The site on 7-carboxy-7-deazaguanine synthase considered here poses a problem of mixed chemistry. Its helices, strands and loops present hydrophobic side chains alongside charged ones and exposed backbone, so a binder has to cover the greasy patches without stranding polar groups away from water. All the structures and binding outcomes described here come from computation, not from experiment.

Target sequence: MKVCEIFSSIQGESSLAGIPMIFVRLTGCNLRCAYCDTKYAYYEGEELSIDEILKKVRSFPFKYVEITGGEPLLQDEVHELMNELVKTHRVLIETNGSISIEKVNPEVKVIMDIKTPGSGMSERNYIENLRFLKETDEVKFVLTSRTDYEWAKDFIKKHEIKTSEILFSPAYGILEPKELAKWIINDALPVRLNLQIHKYIFGDIRGA

Starting design: QRERRRRQLEQRMDALFEMLEQVFEMAREIRRRARSGEMDPREARRMLRYLERMAARLDREIDEVMEQLRNL

Co-folded model of the target and the binder:
């Protein structure tokens, strides 16, 4: 598998924010979102066997592993990797939502993006994924503007989202967190404000 | 009583966001010093990890206040 980086850090997002995790960032992405903060994962990485990845992951003392990237579902071997990791770890996958999640091991927590117009990629959403989500999964909207916020609200009204968590993230450096918090409260919207804490703390420092 | 509690929670939320912005500003300054050579990179990384934990705690407190505001 082509792997960009393997490291440990504090999870800065989702309902699991603040938990130490092992991150496996896979190389390659099928989208080019306007606000992507991991563009180096488009092509940077090295070939590692699943056994080499498992050995590296097991060298860390943490029980949570997040598989991310680029887009990890581009590499079909990720399913075998996840099947091995769930034997010893609590596994999450972060995906851009453009590829079917149907094959993802049911023990894996999925954090799936729904791309907004502000991303430039909203036409690439694979809507059938909504049927495959579990209650324990999470859906994330990254918002650049009030227009994106209203679009996401309309999306939630139009579609049944079965996950217990729906995350609204202000796009780093574009939308102010406090502004989004006020919109959510004013509308009494049943979503979680999801800050990209890691980005605010480490900026563009890799392996953090 | 509800109105008083709402104002208290909104003031709390404003204070939490102010503290969070202070943490982010400190992180920007530490990164700047590390890039300029004014601070040892290993020391800078340790301080950034401490700030990350503080921000994570503030984030959880913001979530709790927002949940209480939603349920008023």
């Amino acid at each position: 598998m082509k792997v960009c980086e393997i490291f440990s850090s504090i999870q800065g997002e989702s309902s699991l924010a603040g938990i130490p995790m092992i991150f496996v960032r896979l190389t390659g992405c099928n989208l080019r979102c306007a606000y992507c903060d991991t563009k180096y994962a488009y092509y940077e990485g090295e070939e590692l066997s699943i056994d080499e990845i498992l050995k590296k992951v097991r060298s860390f003392p943490f029980k949570y592993v997040e598989i991310t990237g680029g887009e990890p579902l581009l590499q079909d071997e990720v399913h075998e990797l996840m099947n091995e990791l769930v034997k010893t770890h609590r596994v999450l996958i972060e995906t851009n939502g453009s590829i079917s999640i149907e094959k993802v091991n049911p023990e894996v927590k999925v954090i799936m993006d729904i791309k907004t117009p502000g991303s430039g990629m909203s036409e690439r959403n694979y809507i059938e994924n909504l049927r495959f989500l579990k209650e324990t999964d999470e859906v994330k909207f990254v918002l650049t503007s009030r227009t994106d916020y209203e679009w996401a609200k309309d999306f939630i009204k139009k579609h049944e989202i079965k996950t217990s968590e729906i995350l609204f993230s202000p796009a780093y450096g574009i939308l102010e967190p406090k502004e989004l918090a006020k919109w959510i409260i004013n509308d009494a919207l049943p979503v979680r404000l999801n800050l990209q804490i890691h980005k605010y703390i480490f900026g563009d420092i890799r392996g953090a | 009583q509800r109105e008083r509690r709402r104002r208290q929670l909104e003031q709390r939320m404003d204070a939490l966001f102010e503290m969070l912005e202070q943490v982010f500003e400190m992180a920007r300054e530490i990164r700047r010093r590390a890039r300029s050579g004014e601070m040892d990179p290993r020391e800078a990384r340790r301080m950034l990890r401490y700030l990350e934990r503080m921000a994570a705690r503030l984030d959880r407190e913001i979530d709790e206040v927002m949940e209480q505001l939603r349920n008023l």

The starting design, a 72-residue minibinder with two helices, is the current lead at the outset. Every replacement is made in the binder, and each variant is built from and compared with the current lead.

## Variant 1: Phe24 and Glu52

With glutamate in place of Phe24 and alanine in place of Glu52, the binder is predicted to bind much more weakly. Phe24, in the first helix, lies against the target's Tyr200 and Ile201; Glu52, in the second, meets its Ile10, Ile201 and Phe202. The variant has no reliable pose. Exchanging a ring for a charge on a hydrophobic surface is a plausible cause, but the two effects cannot be separated.

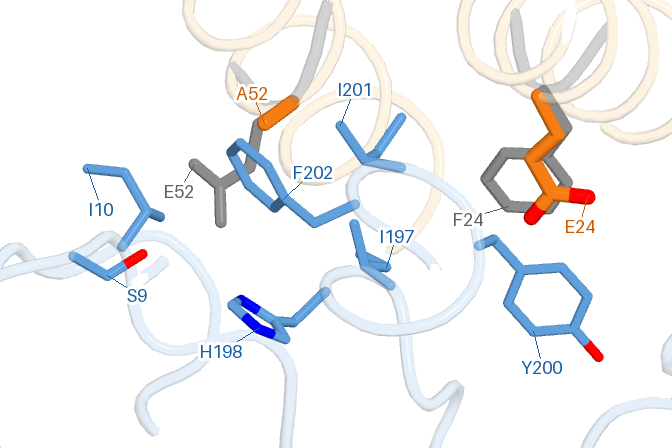
Glu24 and Ala52 overlaid on the earlier pose near the target's Ile10, Tyr200, Ile201 and Phe202, with old side chains gray, new ones orange and target residues blue. Throughout, dashed lines are the polar contacts of just the one model drawn; the description keeps to bonds found in a majority of the models.

## Variant 2: Phe24 and Arg70

Glutamate in place of Phe24, now with methionine in place of Arg70, is predicted to weaken binding greatly. Arg70, late in the second helix, hydrogen-bonds to the backbone of the target's Leu189 and Val191, which methionine's side chain cannot do. Again no dependable pose emerges, casting suspicion on the recurring Glu24.

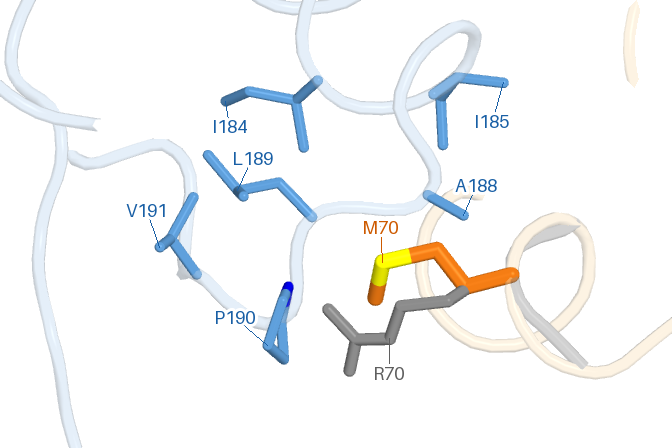
Met70 overlaid on the earlier pose beside the target's Leu189, Pro190 and Val191.

## Variant 3: Phe17 and Arg31

A variant with valine in place of Phe17 and lysine in place of Arg31, both in the first helix, is predicted to bind far more weakly. Phe17 spans the target's Pro177, Lys178, Ala181 and Leu193, whereas valine reaches only Lys178. Lys31 keeps arginine's hydrogen bonds to the target backbone at Tyr200 and Ile201 but loses Gly203 and Ile205. The binder's Asp14 also loses its salt bridge to the target's Lys178. Both smaller side chains cover less surface, and either could be responsible.

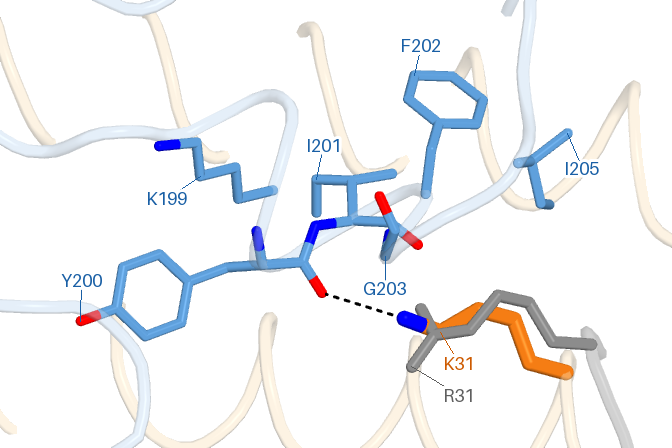
Lysine in place of Arg31, with the target's Tyr200, Ile201, Phe202, Gly203 and Ile205.

## Variant 4: Ala27 and Arg60

Tryptophan in place of Ala27 and glutamine in place of Arg60 are together predicted to weaken binding severely. Ala27, in the first helix, sits against the target's Ile201, while Arg60, in the second, only grazes its Ala17 and Gly18. No pose can be trusted. I suspect there is too little room at position 27 for an indole ring.

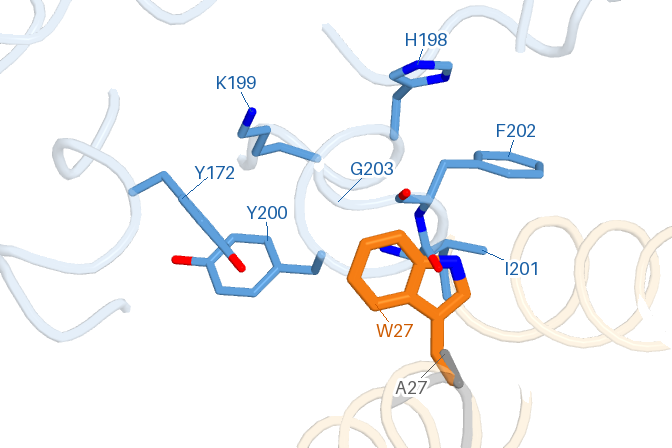
Trp27 overlaid on the earlier pose near the target's Tyr200, Ile201 and Phe202.

## Variant 5: Leu20

With valine in place of Leu20, binding is predicted to be about the same. This first-helix leucine just brushes the target's Leu195, and the shorter valine makes no consistent contact. So marginal a touch apparently contributes little, and the current lead keeps leucine.

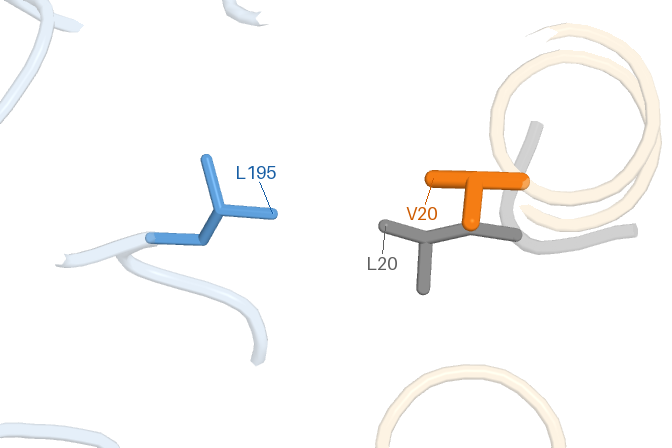
Valine in place of Leu20, with the target's Leu195.

## Variant 6: Arg31 and Leu48

Leucine in place of Arg31 plus aspartate in place of Leu48 gives a binder predicted to bind much more weakly. Leucine cannot supply arginine's hydrogen bonds, and aspartate puts a charge where Leu48, in the second helix, covers the target's Ile201 and Phe202. The binder adopts another pose, with both new residues near the target's Lys2, probably because its hold on the original patch is disrupted.

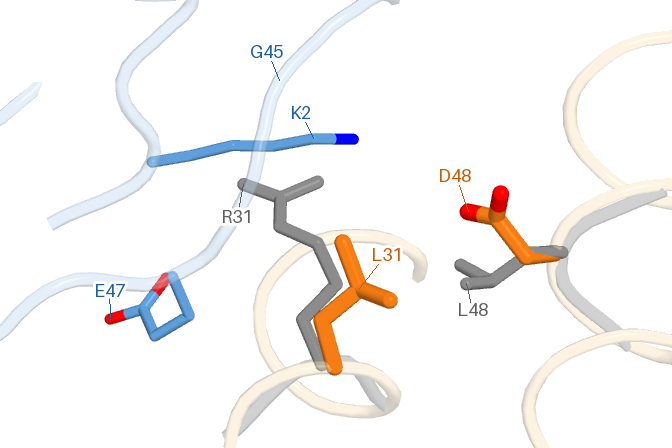
Leu31 and Asp48 near the target's Lys2, Gly45 and Glu47, with the old binder overlaid on the new pose.

## Variant 7: Asp59 and Leu69

Asparagine in place of Asp59 and lysine in place of Leu69 are predicted to weaken binding. In the current lead these second-helix residues touch the target's Ile197 and Ile185, respectively. The variant docks elsewhere, with Asn59 hydrogen-bonding to the target's Arg32 and Tyr42 backbone. Lysine seems a poor partner for isoleucine, though its role is not isolated.

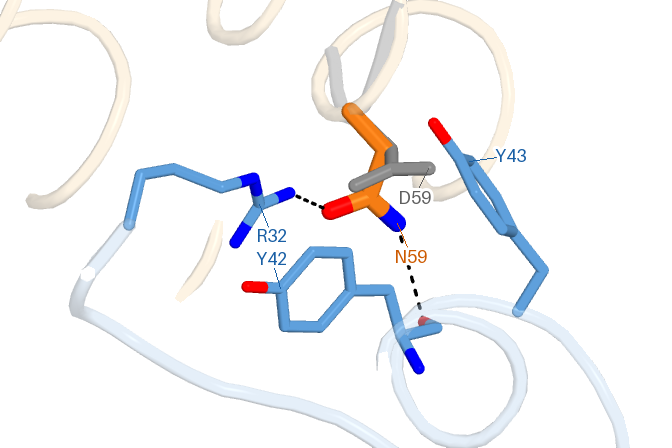
Asn59 with the target's Arg32, Tyr42 and Tyr43, the old binder overlaid on the new pose.

## Variant 8: Phe24 and Arg60

The binder with tryptophan in place of Phe24 and leucine in place of Arg60 is predicted to bind far more weakly. It has no credible pose. Since Arg60 is peripheral, the likelier explanation is that the space beside the target's Tyr200 and Ile201 selects for shape as well as hydrophobicity.

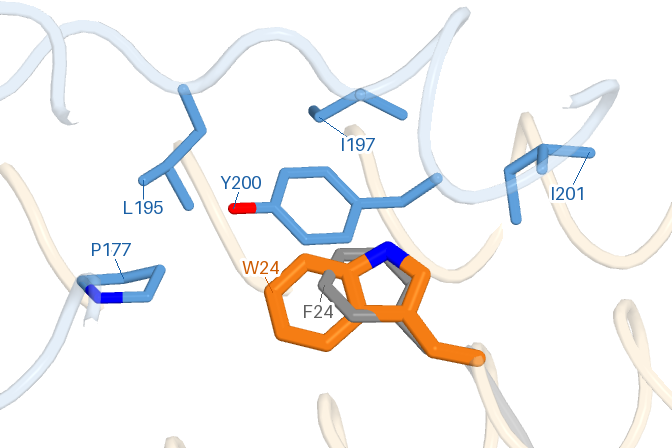
Trp24 overlaid on the earlier pose near the target's Leu195, Ile197, Tyr200 and Ile201.

## Variant 9: Ala34

Arginine in place of Ala34 is predicted to weaken binding. Neither side chain, late in the first helix, makes steady contact with the target. The binder's Arg31 does lose touch with the target's Ile205, so the effect may be indirect, but the contacts do not really explain it.

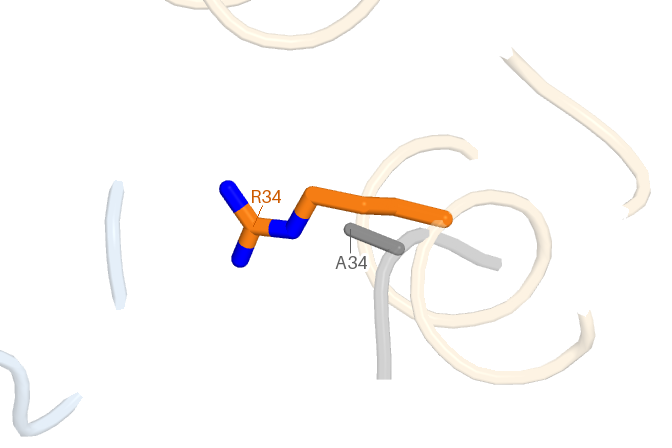
Arginine in place of Ala34, with no target residue close enough to be drawn.

## Variant 10: Phe24 and Leu48

With arginine in place of Phe24 and methionine in place of Leu48, the binder is predicted to bind much more weakly. Both original residues help cover the target's Ile201, and without them the pose is unresolved. Methionine is the milder substitution, so I suspect the charged arginine, although Phe24 is never replaced alone.

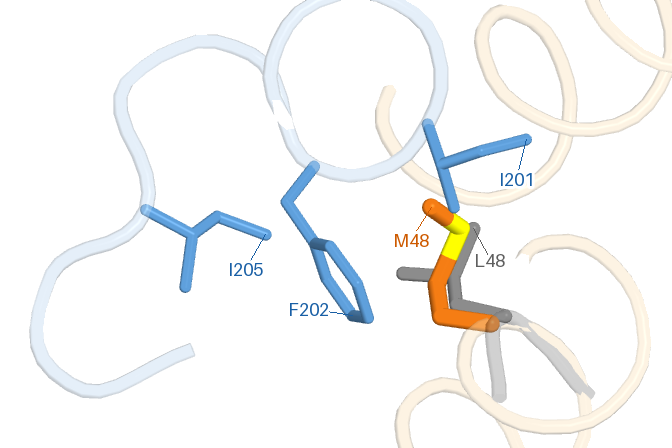
Met48 overlaid on the earlier pose beside the target's Ile201, Phe202 and Ile205.

## Variant 11: Leu48 and Asp59

Serine in place of Leu48, combined with glycine in place of Asp59, is predicted to weaken binding. Ser48 retains the target's Phe202 but no longer reaches Ile201, and Gly59 gives up Ile197 for a glancing touch on Leu195. Lost hydrophobic coverage and glycine's tendency to loosen a helix could both contribute.

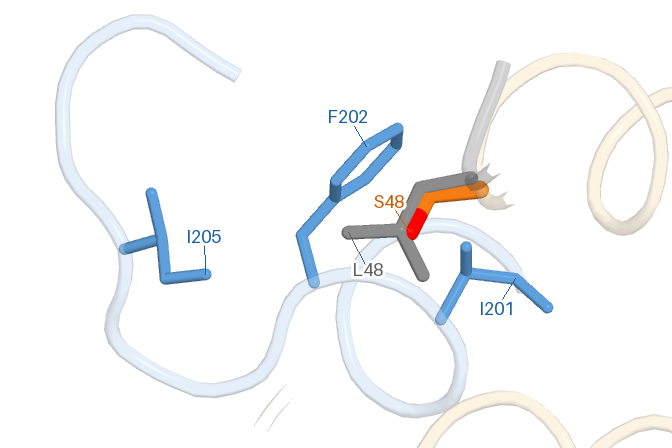
Serine in place of Leu48, with the target's Ile201, Phe202 and Ile205.

## Variant 12: Met66

Leucine in place of Met66 is predicted to leave binding essentially unchanged. This second-helix methionine nestles among the target's Ala181, Ile184, Ile185 and Leu193. Leucine keeps only Ile185 and Leu193, while the binder's Phe24 gains the target's Ile197. Another hydrophobic side chain of similar size seems adequate, but methionine stays in the current lead.

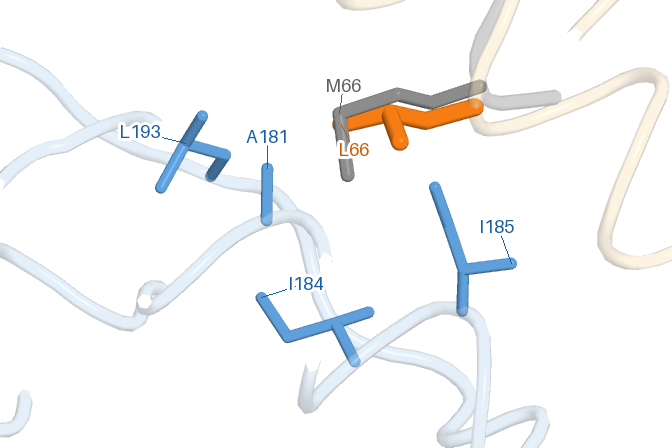
Leucine in place of Met66, with the target's Ala181, Ile184, Ile185 and Leu193.

## Variant 13: Met66

Glutamine in place of Met66 is predicted to weaken binding sharply. No convincing pose remains. Glutamine is close to methionine in length, but its amide would face nonpolar side chains with few hydrogen-bonding opportunities. Read alongside leucine, this suggests that hydrophobicity matters more here than exact shape.

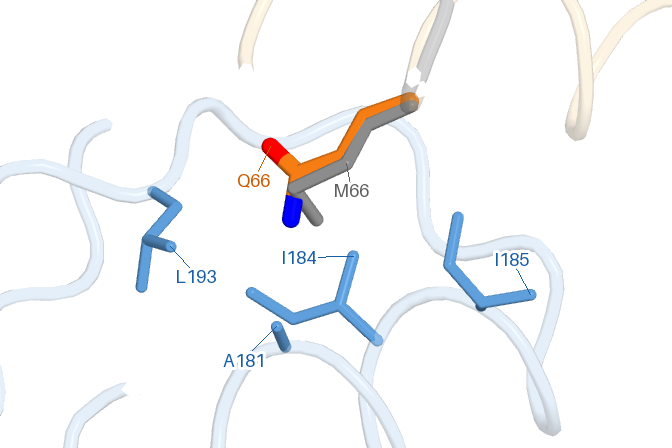
Gln66 overlaid on the earlier pose among the target's Ala181, Ile184, Ile185 and Leu193.

## Variant 14: Ala27

With glutamate in place of Ala27, the binder is predicted to bind far more weakly. This replacement alone leaves the pose undefined. Where a methyl group meets the target's Ile201, glutamate brings both bulk and charge; together with the tryptophan variant, that points to a tight, nonpolar spot.

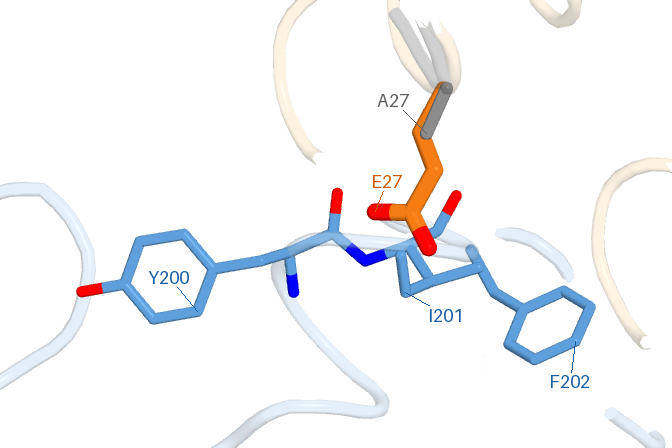
Glu27 overlaid on the earlier pose beside the target's Tyr200, Ile201 and Phe202.

## Variant 15: Glu21

Tryptophan in place of Glu21 is predicted to strengthen binding. The first-helix glutamate has no lasting target contact, whereas tryptophan lightly touches the target's Glu176 and Tyr200. Elsewhere, the binder's Arg31 settles against the target's Ile201 and its Glu52 hydrogen-bonds to the target's His198, though its Arg70 loses the target's Pro190. The ring's own contact is slight, so the benefit may come from these adjustments or from removing a negative charge near Glu176. This variant becomes the current lead, carrying Trp21 forward.

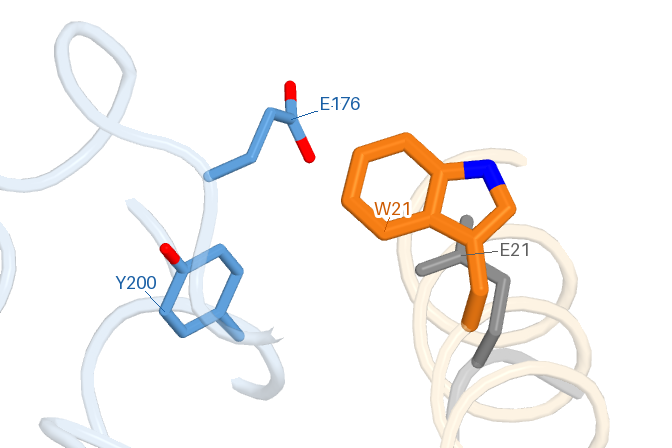
Tryptophan in place of Glu21, with the target's Glu176 and Tyr200.

## Variant 16: Leu48 and Asp59

A binder with phenylalanine in place of Leu48 and glutamate in place of Asp59 is predicted to bind more weakly. Phe48 keeps the target's Ile201 and Phe202 and adds Ile205; Glu59 keeps Ile197 and adds Leu195, including a hydrogen bond to its backbone. The contacts therefore do not explain the result, and neither replacement is kept.

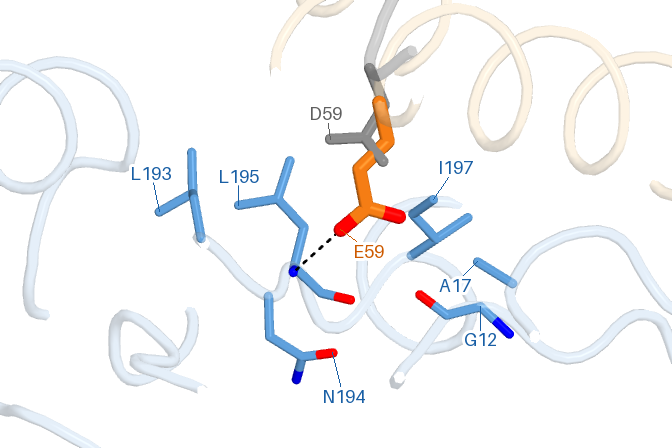
Glutamate in place of Asp59, with the target's Leu193, Asn194, Leu195 and Ile197.

## Variant 17: Ala55

Glutamate in place of Ala55 is predicted to weaken binding greatly. This second-helix alanine lies just within reach of the target's Ile197 and Ile201. The variant moves to a different surface, where Glu55 forms a salt bridge with the target's Arg32 and rests against its Tyr43. Presumably a carboxylate cannot be accommodated beside the isoleucines.

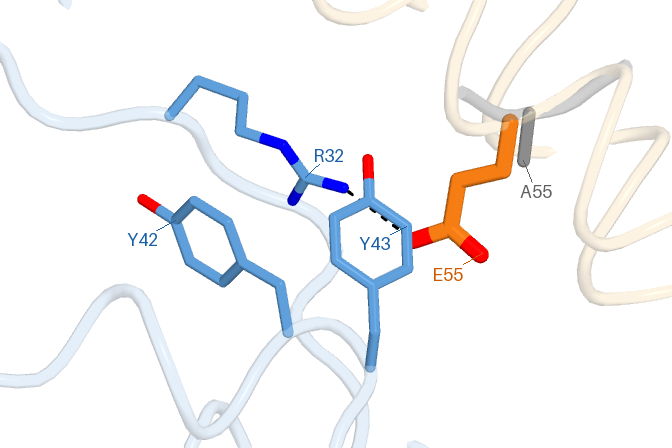
Glu55 with the target's Arg32, Tyr42 and Tyr43, the old binder overlaid on the new pose.

## Variant 18: Glu52 and Asp63

With alanine in place of Glu52 and asparagine in place of Asp63, the binder is predicted to bind more tightly. Ala52 gives up the hydrogen bond to the target's His198 but fits against its Ile10, Ile201 and Phe202. Asn63, further along the second helix, trades a salt bridge with the target's Arg192 for contact with Arg192 and Leu193 and a hydrogen bond to the Leu193 backbone. The binder's Arg49 gains the target's Ser8 backbone and Ile10, and its Met13 reaches the target's Ile185.

Removing charge from a greasy patch and adding a donor for exposed backbone are both plausible benefits, and neither is isolated. Both replacements enter the current lead, and Ala52's presence here suggests that Glu24 was the main liability in the first variant.

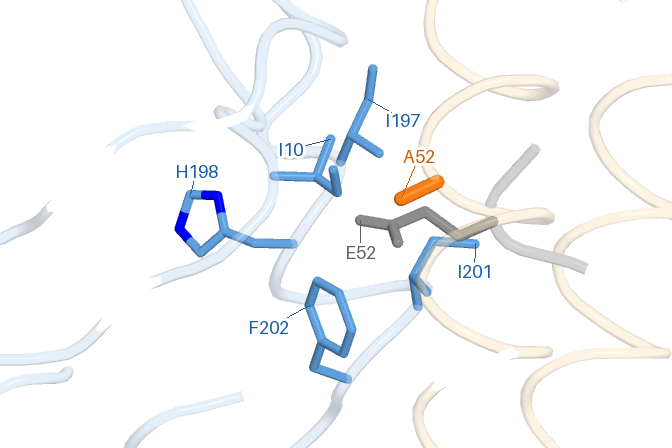
Alanine in place of Glu52, with the target's Ile10, Ile197, His198, Ile201 and Phe202.

## The final design

That variant is the best overall. It carries Trp21, Ala52 and Asn63, has a confidently modelled interface, and is predicted to bind more tightly than the starting design.

Final sequence: QRERRRRQLEQRMDALFEMLWQVFEMAREIRRRARSGEMDPREARRMLRYLARMAARLDREINEVMEQLRNL

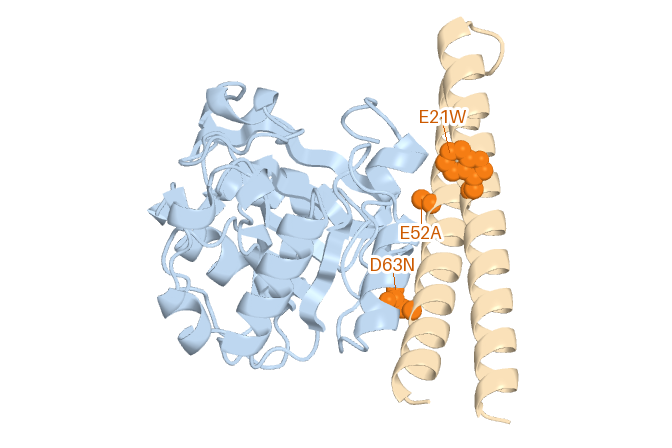
The whole final complex, with the target pale blue, the binder pale orange and the side chains that differ from the start as orange spheres.

## What this target wants

The predictions favor close, nonpolar coverage of two patches. Around the target's Ile197, Tyr200, Ile201 and Phe202, the binder uses Phe24 and Leu48, with alanines at 27, 52 and 55 where space appears limited. Around the target's Ala181, Ile184, Ile185 and Leu193, it uses Phe17, Leu69 and methionine at 66, where leucine also serves. The evidence is most direct for positions 27, 55 and 66, which are tested singly.

At the margins, the favored design offers hydrogen-bond donors to the target's backbone through Arg31, Arg49, Arg60 and Asn63. Its Asp14 and Asp59 pair with the target's Lys178 and Arg192, and tryptophan is preferred to glutamate at its position 21.

The predictions argue against charges at binder positions 24, 27 and 55, a polar amide at 66, and probably tryptophan at 24 or 27. They also disfavor arginine at 34, away from any steady contact, and give no reason to pursue extra contacts for their own sake.